Fitting a nanobody to a mycobacterial tail assembly chaperone

How does a nanobody hold a surface that mixes oily helical side chains with charged groups and a polar loop? Burying hydrocarbon is generally favorable, but each polar group taken out of water needs a new partner. That is the problem posed by this site on a tail assembly chaperone from Mycobacteriaceae.

Target sequence: MAKTAGRFYEIRKQLGDKPYVLTEDISIPPMPLAAREQWRKISAESVTARYLQSVALADGKKPATVDYTSRVERALIGDQYEACKALFADDARAWDIFITELLEFNKVAGTTSESGDADSEGNDDGDATPA

Starting nanobody: QVQLVESGGGSVQAGGSLRLSCAASGVISSIVVLGWFRQAPGKQREFVAAIALVKDKPYYADSVKGRFTITRDNAKNTMYLQMDSLKPEDTAVYYCNAPSQSAYNSYEHYWGQGTQVTVSS

Predicted starting complex, target first:
Amino acid sequence: MAKTAGRFYEIRKQLGDKPYVLTEDISIPPMPLAAREQWRKISAESVTARYLQSVALADGKKPATVDYTSRVERALIGDQYEACKALFADDARAWDIFITELLEFNKVAGTTSESGDADSEGNDDGDATPA
Amino acid sequence: QVQLVESGGGSVQAGGSLRLSCAASGVISSIVVLGWFRQAPGKQREFVAAIALVKDKPYYADSVKGRFTITRDNAKNTMYLQMDSLKPEDTAVYYCNAPSQSAYNSYEHYWGQGTQVTVSS
């Protein structure tokens, strides 16, 4: 039996089996399964916290201060997190593009990896007011 | 995409009870919190209750604490709002709501069509 036979190796070959290369010195591997599970958990907590902050603001109350952003980003980027933050320190727009590309690279940006649904109607960011 | 369908609205005398349901369908794996809002005629839509699905943790507006209970069905696609000790000021159209992340740092909200609750004196 050949060592490269089987569906696992075909999947790896289809993916290209290459890291996300940011610079000559910074390459980011795809998230291992454990990191992806952590990323999913923290991301769900972040969505819930933003929802409740928007509810508090709409109700005229002071929202709780909760920031999951660095935890989500650390799970996504891994060991290269500090190097990446330092590289983008002067340009938040570039950082946002980088994060978006890394989400696509990891196949976790499913709602944005294809053309979006034209019927998707939402309010402003985090606003619980109906459209 | 996610579709939310409310049911269980109706008319009741003050002090009575109603149970609202919100059935979610479509791409529901991304739903992590579900909320209830209401809008009375001539007023802004206001928050009523929400449940964080990961831990089933409920949240309530002050005006409904102790009277309303939000729960989740064992099938995990339906959320309920048990409304007890109803007052005329609870009269409103009740909407089910869920946020969904559509892009990095961007959230969209899905809304149902609403169900009317009328509480008579």
């Amino acid at each position: 039996m050949a060592k490269t036979a089987g569906r696992f190796y075909e999947i790896r070959k289809q993916l290209g089996d290459k890291p996300y290369v940011l610079t000559e010195d910074i390459s980011i591997p795809p998230m291992p399964l454990a990191a992806r599970e952590q990323w999913r958990k923290i991301s769900a907590e972040s969505v819930t916290a933003r929802y409740l902050q928007s509810v508090a603001l709409a109700d005229g109350k002071k929202p709780a201060t909760v920031d999951y952003t660095s935890r989500v980003e650390r799970a996504l980027i891994g060991d290269q997190y500090e190097a990446c933050k330092a590289l983008f320190a002067d340009d938040a727009r570039a950082w946002d593009i980088f994060i978006t590309e890394l989400l696509e690279f990891n196949k976790v940006a499913g709602t944005t990896s294809e053309s979006g649904d034209a019927d998707s109607e939402g309010n402003d960011d985090g606003d619980a007011t109906p459209a | 995409q996610v579709q939310l369908v409310e049911s269980g609205g109706g008319s009741v005398q003050a002090g009575g009870s109603l149970r609202l349901s919100c059935a979610a369908s479509g791409v529901i794996s991304s739903i992590v919190v579900l909320g209830w809002f209401r809008q009375a005629p001539g007023k802004q839509r206001e928050f009523v209750a929400a449940i964080a699905l990961v831990k089933d943790k409920p949240y309530y507006a002050d005006s409904v604490k102790g009277r309303f209970t939000i729960t989740r069905d064992n099938a995990k696609n339906t959320m309920y709002l048990q409304m007890d000790s109803l007052k005329p000021e609870d009269t409103a159209v009740y909407y089910c709501n869920a946020p969904s992340q559509s892009a990095y740092n961007s959230y969209e909200h899905y809304w149902g069509q609403g169900t009317q609750v009328t509480v008579s004196s």

All structures and binding outcomes here are a model's predictions, not measurements. Residues are numbered sequentially along each chain, without an antibody numbering scheme.

Initially, the nanobody's CDR1 and CDR3 loops gather around target Val47 and Tyr51, while CDR2 and the framework meet target Leu52, Val55 and Lys61. This design is the first running best.

1. Q: What happens when G35N, Y104H, N105S and H109G come together?
A: The variant is far less likely to bind, by the model, and cannot be placed reliably. Binder Tyr104 originally hydrogen-bonds to target Glu73 and rests against Asp96 and Ile99, while binder His109 contacts target Tyr51 and Asp127. Disturbing these contacts may matter, but no mutation can be singled out.

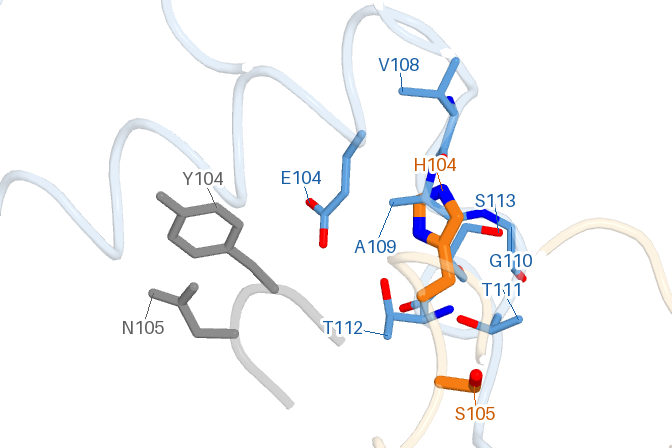
Y104H and N105S are laid onto the earlier pose near target Gly110 to Ser113, with old side chains gray, new ones orange and target residues blue. Dashes in these pictures mark polar contacts in a single prediction; the text follows the consensus of the predictions, so the two can differ.

2. Q: How does the starting design respond to I31V, V32L, E108V and H109E?
A: The predicted effect is negative. Of the replaced binder residues, Val32 lies against target Ala44 and Val47, and His109 against target Tyr51 and Asp127; the others make little contact. Without a dependable new pose, the cause stays open.

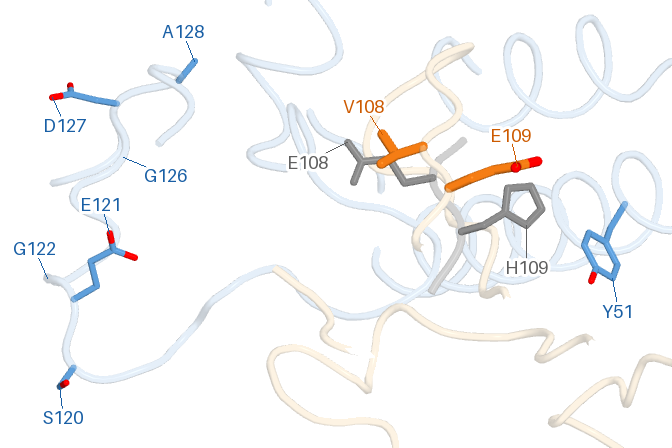
H109E and E108V appear with target Tyr51, Glu121 and Asp127.

3. Q: What does S106Y do alone?
A: Predicted binding is about unchanged. In CDR3, Ser106 only grazes target Asp125, and the tyrosine finds no lasting partner. The pose shifts, bringing binder Phe37 onto target Tyr51, but the starting design stays.

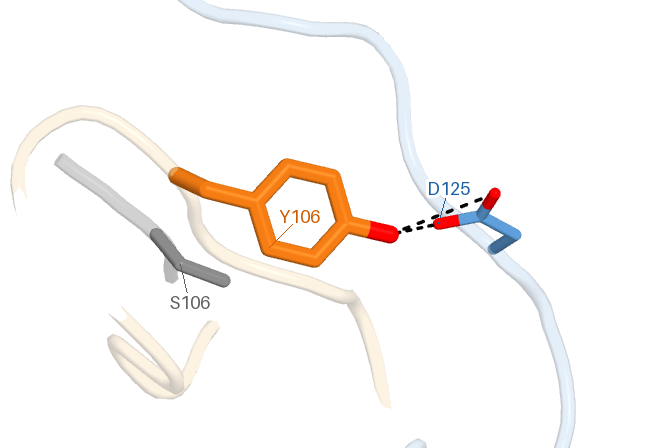
S106Y is shown beside target Asp125.

4. Q: What about Y59M, N97V, P99W and N105E?
A: This is a far poorer predicted binder, with no trustworthy pose. Valine cannot reproduce the side-chain hydrogen bond from binder Asn97 to target Tyr51. Tryptophan may also crowd the spot where binder Pro99 meets target Val47 and Tyr51, and binder Tyr59 no longer offers its ring to target Leu52. Any of these could contribute.

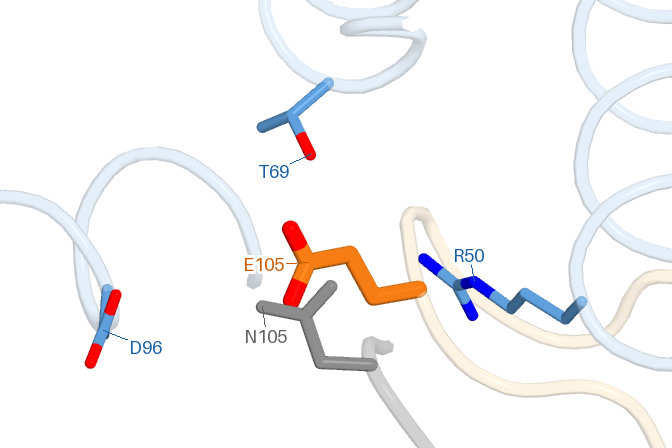
N105E is drawn with target Arg50, Thr69 and Asp96.

5. Q: How do P99A and E108D, both in CDR3, fare?
A: They are predicted to stabilize the complex. Binder Ala99 keeps proline's contact with target Tyr51 but releases Val47, while Asp108 stays at the interface's margin. As the pose shifts, binder Phe37, Gln101 and Tyr104 reach target Tyr51, Val47 and Val72, respectively, although binder Asn97 loses some packing. Removing proline's constraint may let the loop settle differently, but neither mutation is tested alone. This variant becomes the running best.

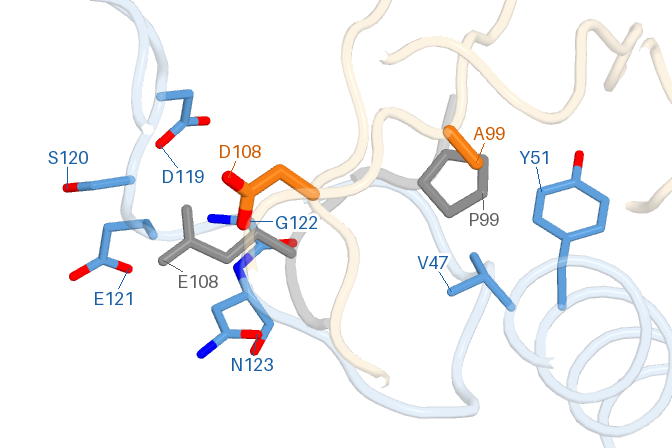
P99A and E108D appear with target Val47, Tyr51, Asp119 and Glu121.

6. Q: What follows from A99Q and Y110S?
A: The predicted effect is negative. Binder Gln99 touches target Val47 as well as Tyr51, and binder position 110 remains unengaged. The shifted pose adds contacts, but binder Asn105 loses its hydrogen bonds to target Ser46 and Arg50, and binder Tyr107 leaves target Tyr51. The longer glutamine may displace its neighbors.

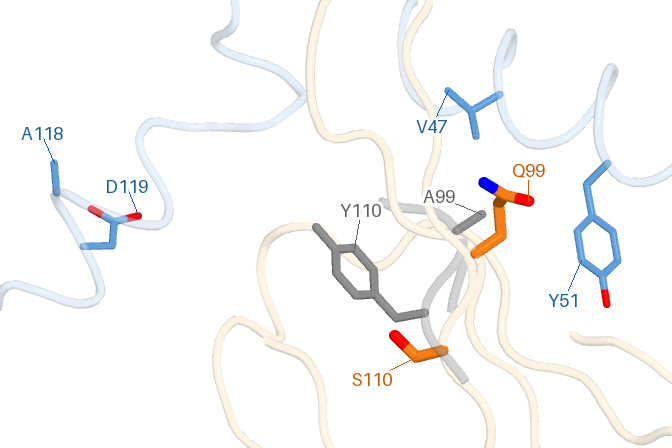
A99Q and Y110S are shown with target Val47, Tyr51 and Asp119.

7. Q: What is the effect of N105E alone?
A: The variant is about as likely to bind, by the model, and is not kept. Binder Glu105 gives up the hydrogen bond to target Ser46 but retains the one to Arg50. That bond uses the binder's backbone, which may explain the tolerance.

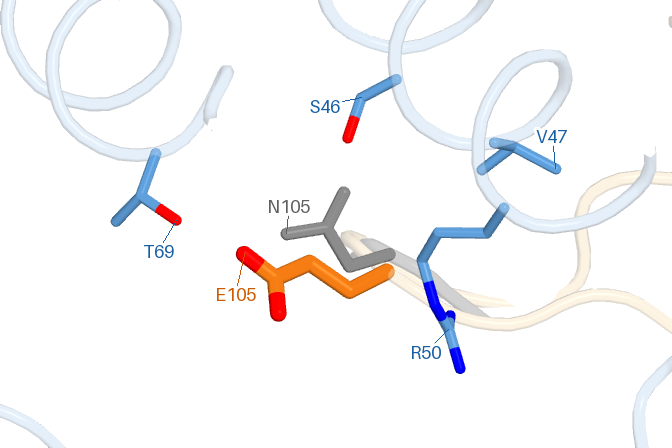
N105E is drawn near target Ser46 and Arg50.

8. Q: And S102K with D108E?
A: The predicted effect is neutral, so the running best stands. Binder position 102 exchanges a glancing contact with target Thr111 for one with Glu121. Binder Glu108 approaches that same acidic residue, so weak attraction and repulsion may cancel.

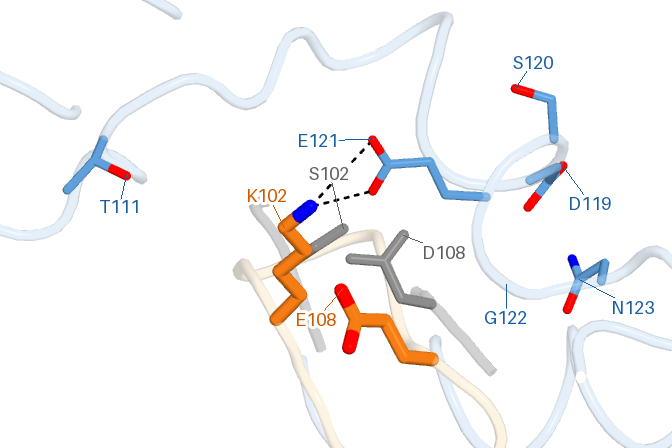
D108E and S102K appear with target Thr111, Asp119 and Glu121.

9. Q: What do V27L and V32I do in CDR1?
A: They leave predicted binding much the same and are set aside. Binder Leu27 merely brushes target Asp117, while Ile32 holds target Val47 but loses Ala44. Both mutations preserve hydrocarbon character, perhaps limiting their effect.

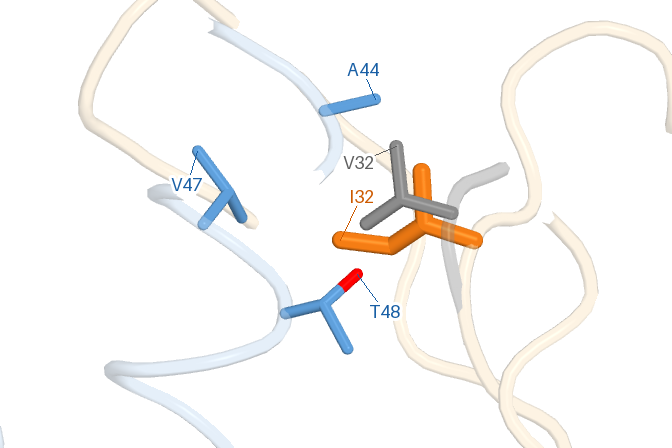
V32I is shown with target Ala44, Val47 and Thr48.

10. Q: How do V32P, K55L, Y59T and Y104H fare?
A: They are predicted to destabilize the complex, which adopts a different pose. In CDR2, K55L trades a salt bridge with target Glu45 for packing against Arg40, and Y59T moves from target Leu52 to Thr48. Binder Pro32 keeps only target Val47, and binder His104 lacks the tyrosine's contact with target Val72. These losses cannot be weighed separately.

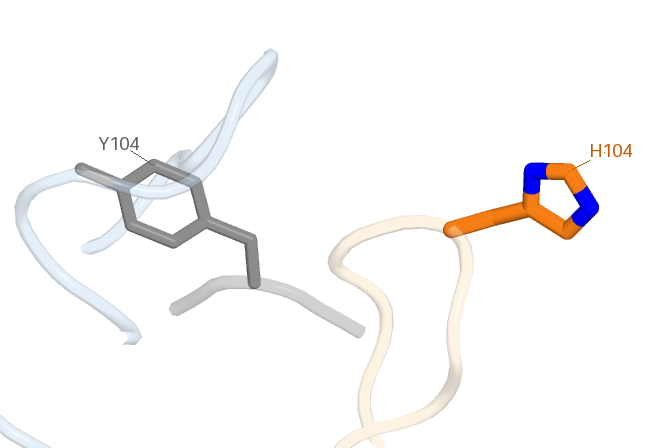
Y104H is shown with the old binder laid onto the new pose and no target residue close enough to draw.

11. Q: What comes of A50I and H109K?
A: The result is a comparable predicted binder, which is not carried forward. In CDR2, the larger Ile50 reaches target Tyr51 and Val55. Binder Lys109 keeps target Tyr51 but loses Asp127, and binder Val32 slips off target Val47. Gains and losses plausibly balance.

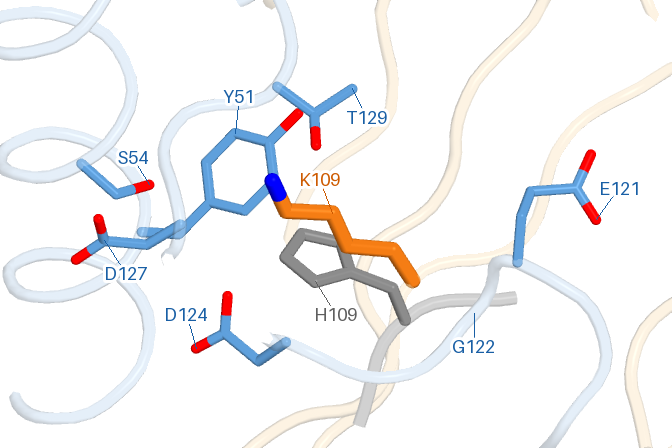
H109K appears with target Tyr51, Ser54 and Asp127.

12. Q: What about A50S with Y107H?
A: The predicted effect is strongly negative, and no reliable pose emerges. Binder Ala50 hardly meets the target, whereas Tyr107 spans target Val47, Arg50 and Tyr51. Histidine's smaller, more polar ring may cover that patch poorly, although the serine could share responsibility.

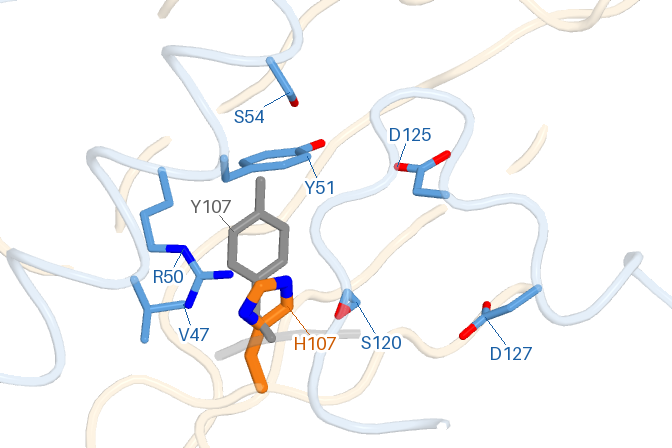
Y107H is drawn with target Val47, Arg50 and Tyr51.

13. Q: What happens with A52S, N105I, D108V and H109E?
A: Predicted stability hardly moves, and the running best remains. Binder Ile105 preserves the backbone hydrogen bond to target Arg50, again suggesting latitude in this side chain. Binder Glu109 loses target Asp127 and only skims Tyr51, while binder Ser52 and Val108 make little or no contact.

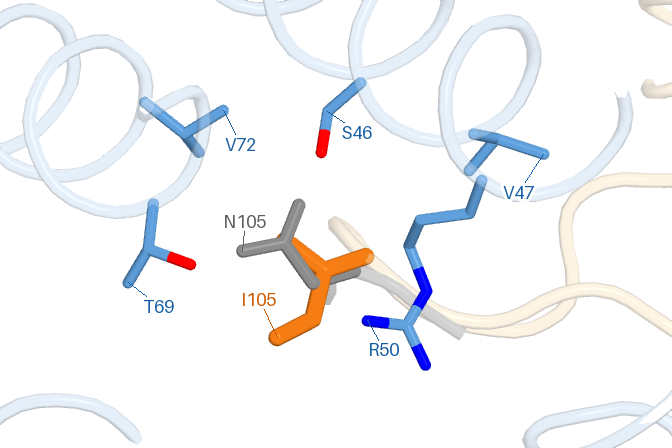
N105I is shown near target Ser46, Arg50 and Val72.

14. Q: What happens with V32L, S102K, D108V and H109E?
A: The variant is more likely to bind, by the model, and becomes the running best. Binder Leu32 retains target Ala44 and Val47, Glu109 keeps target Tyr51, and Lys102 forms a salt bridge with target Asp125. Removing the charge at binder position 108 may ease the approach to this acidic stretch. Every one of these side chains has appeared in a neutral or poorer variant, so context seems to matter.

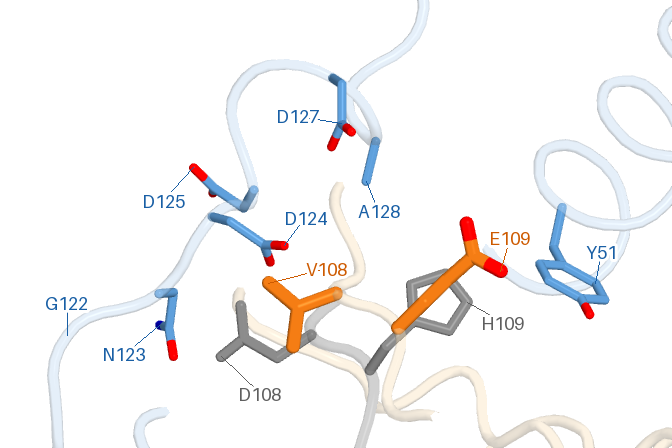
H109E and D108V appear with target Tyr51, Asp124, Asp125 and Asp127.

15. Q: What does A103T do alone?
A: It gives a better predicted binder and the new running best. In CDR3, Ala103 lightly touches target Val47 and Thr111; threonine extends that touch to target Gly110 and Thr112, and binder Gln101 shifts onto target Ala44. A small polar side chain may suit this loop, though such faint contacts do not fully explain the gain.

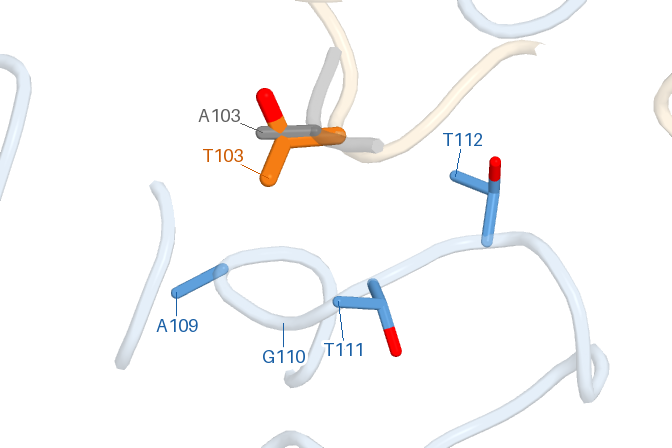
A103T is drawn beside target Ala109 to Thr112.

16. Q: How do L32Y and Y107K fare?
A: The pair is predicted to destabilize the complex. Binder Tyr32 adds target Ser43, while Lys107 keeps target Tyr51 but exchanges Val47 for the likewise positive Arg50. Despite extra packing around target Tyr51, binder Gln101 loses target Ala44, and binder Lys102 loses its backbone hydrogen bond with target Thr112. Charge repulsion or loop displacement may outweigh the added contacts.

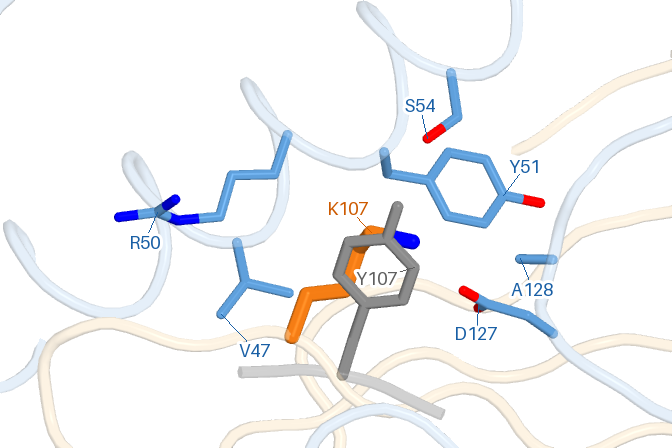
Y107K is shown with target Val47, Arg50 and Tyr51.

The overall best is variant 15, a far better predicted binder than the start, with a moderately confident interface. Relative to the start, it carries V32L, P99A, S102K, A103T, E108V and H109E.

Final sequence: QVQLVESGGGSVQAGGSLRLSCAASGVISSILVLGWFRQAPGKQREFVAAIALVKDKPYYADSVKGRFTITRDNAKNTMYLQMDSLKPEDTAVYYCNAASQKTYNSYVEYWGQGTQVTVSS

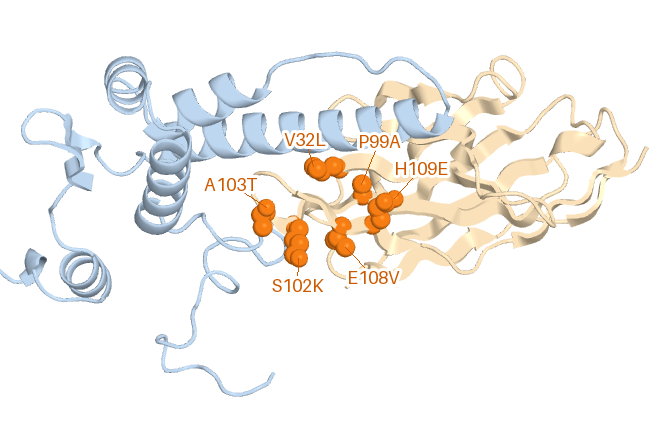
The final complex shows the target in pale blue, the binder in pale orange and the mutated side chains as orange spheres.

What, then, does this target want? The predictions favor covering its helical surface with an aliphatic side chain at binder position 32, against target Ala44 and Val47, and surrounding target Tyr51 with the binder's small Ala99, hydrogen-bonding Asn97 and aromatic Tyr107. Binder Tyr104 supplies another ring against target Trp39, Val72 and Leu103. Binder Phe47 and Tyr59 cover target Val55 and Leu52, and binder Asp62 pairs with target Lys61.

The predictions also favor threonine at binder position 103, with backbone hydrogen bonds from binder positions 101 and 102 to target Thr112 and from 105 to target Arg50. They argue against bulky residues at binder position 99 and against replacing binder Tyr104 or Tyr107, although those warnings all come from variants with several mutations.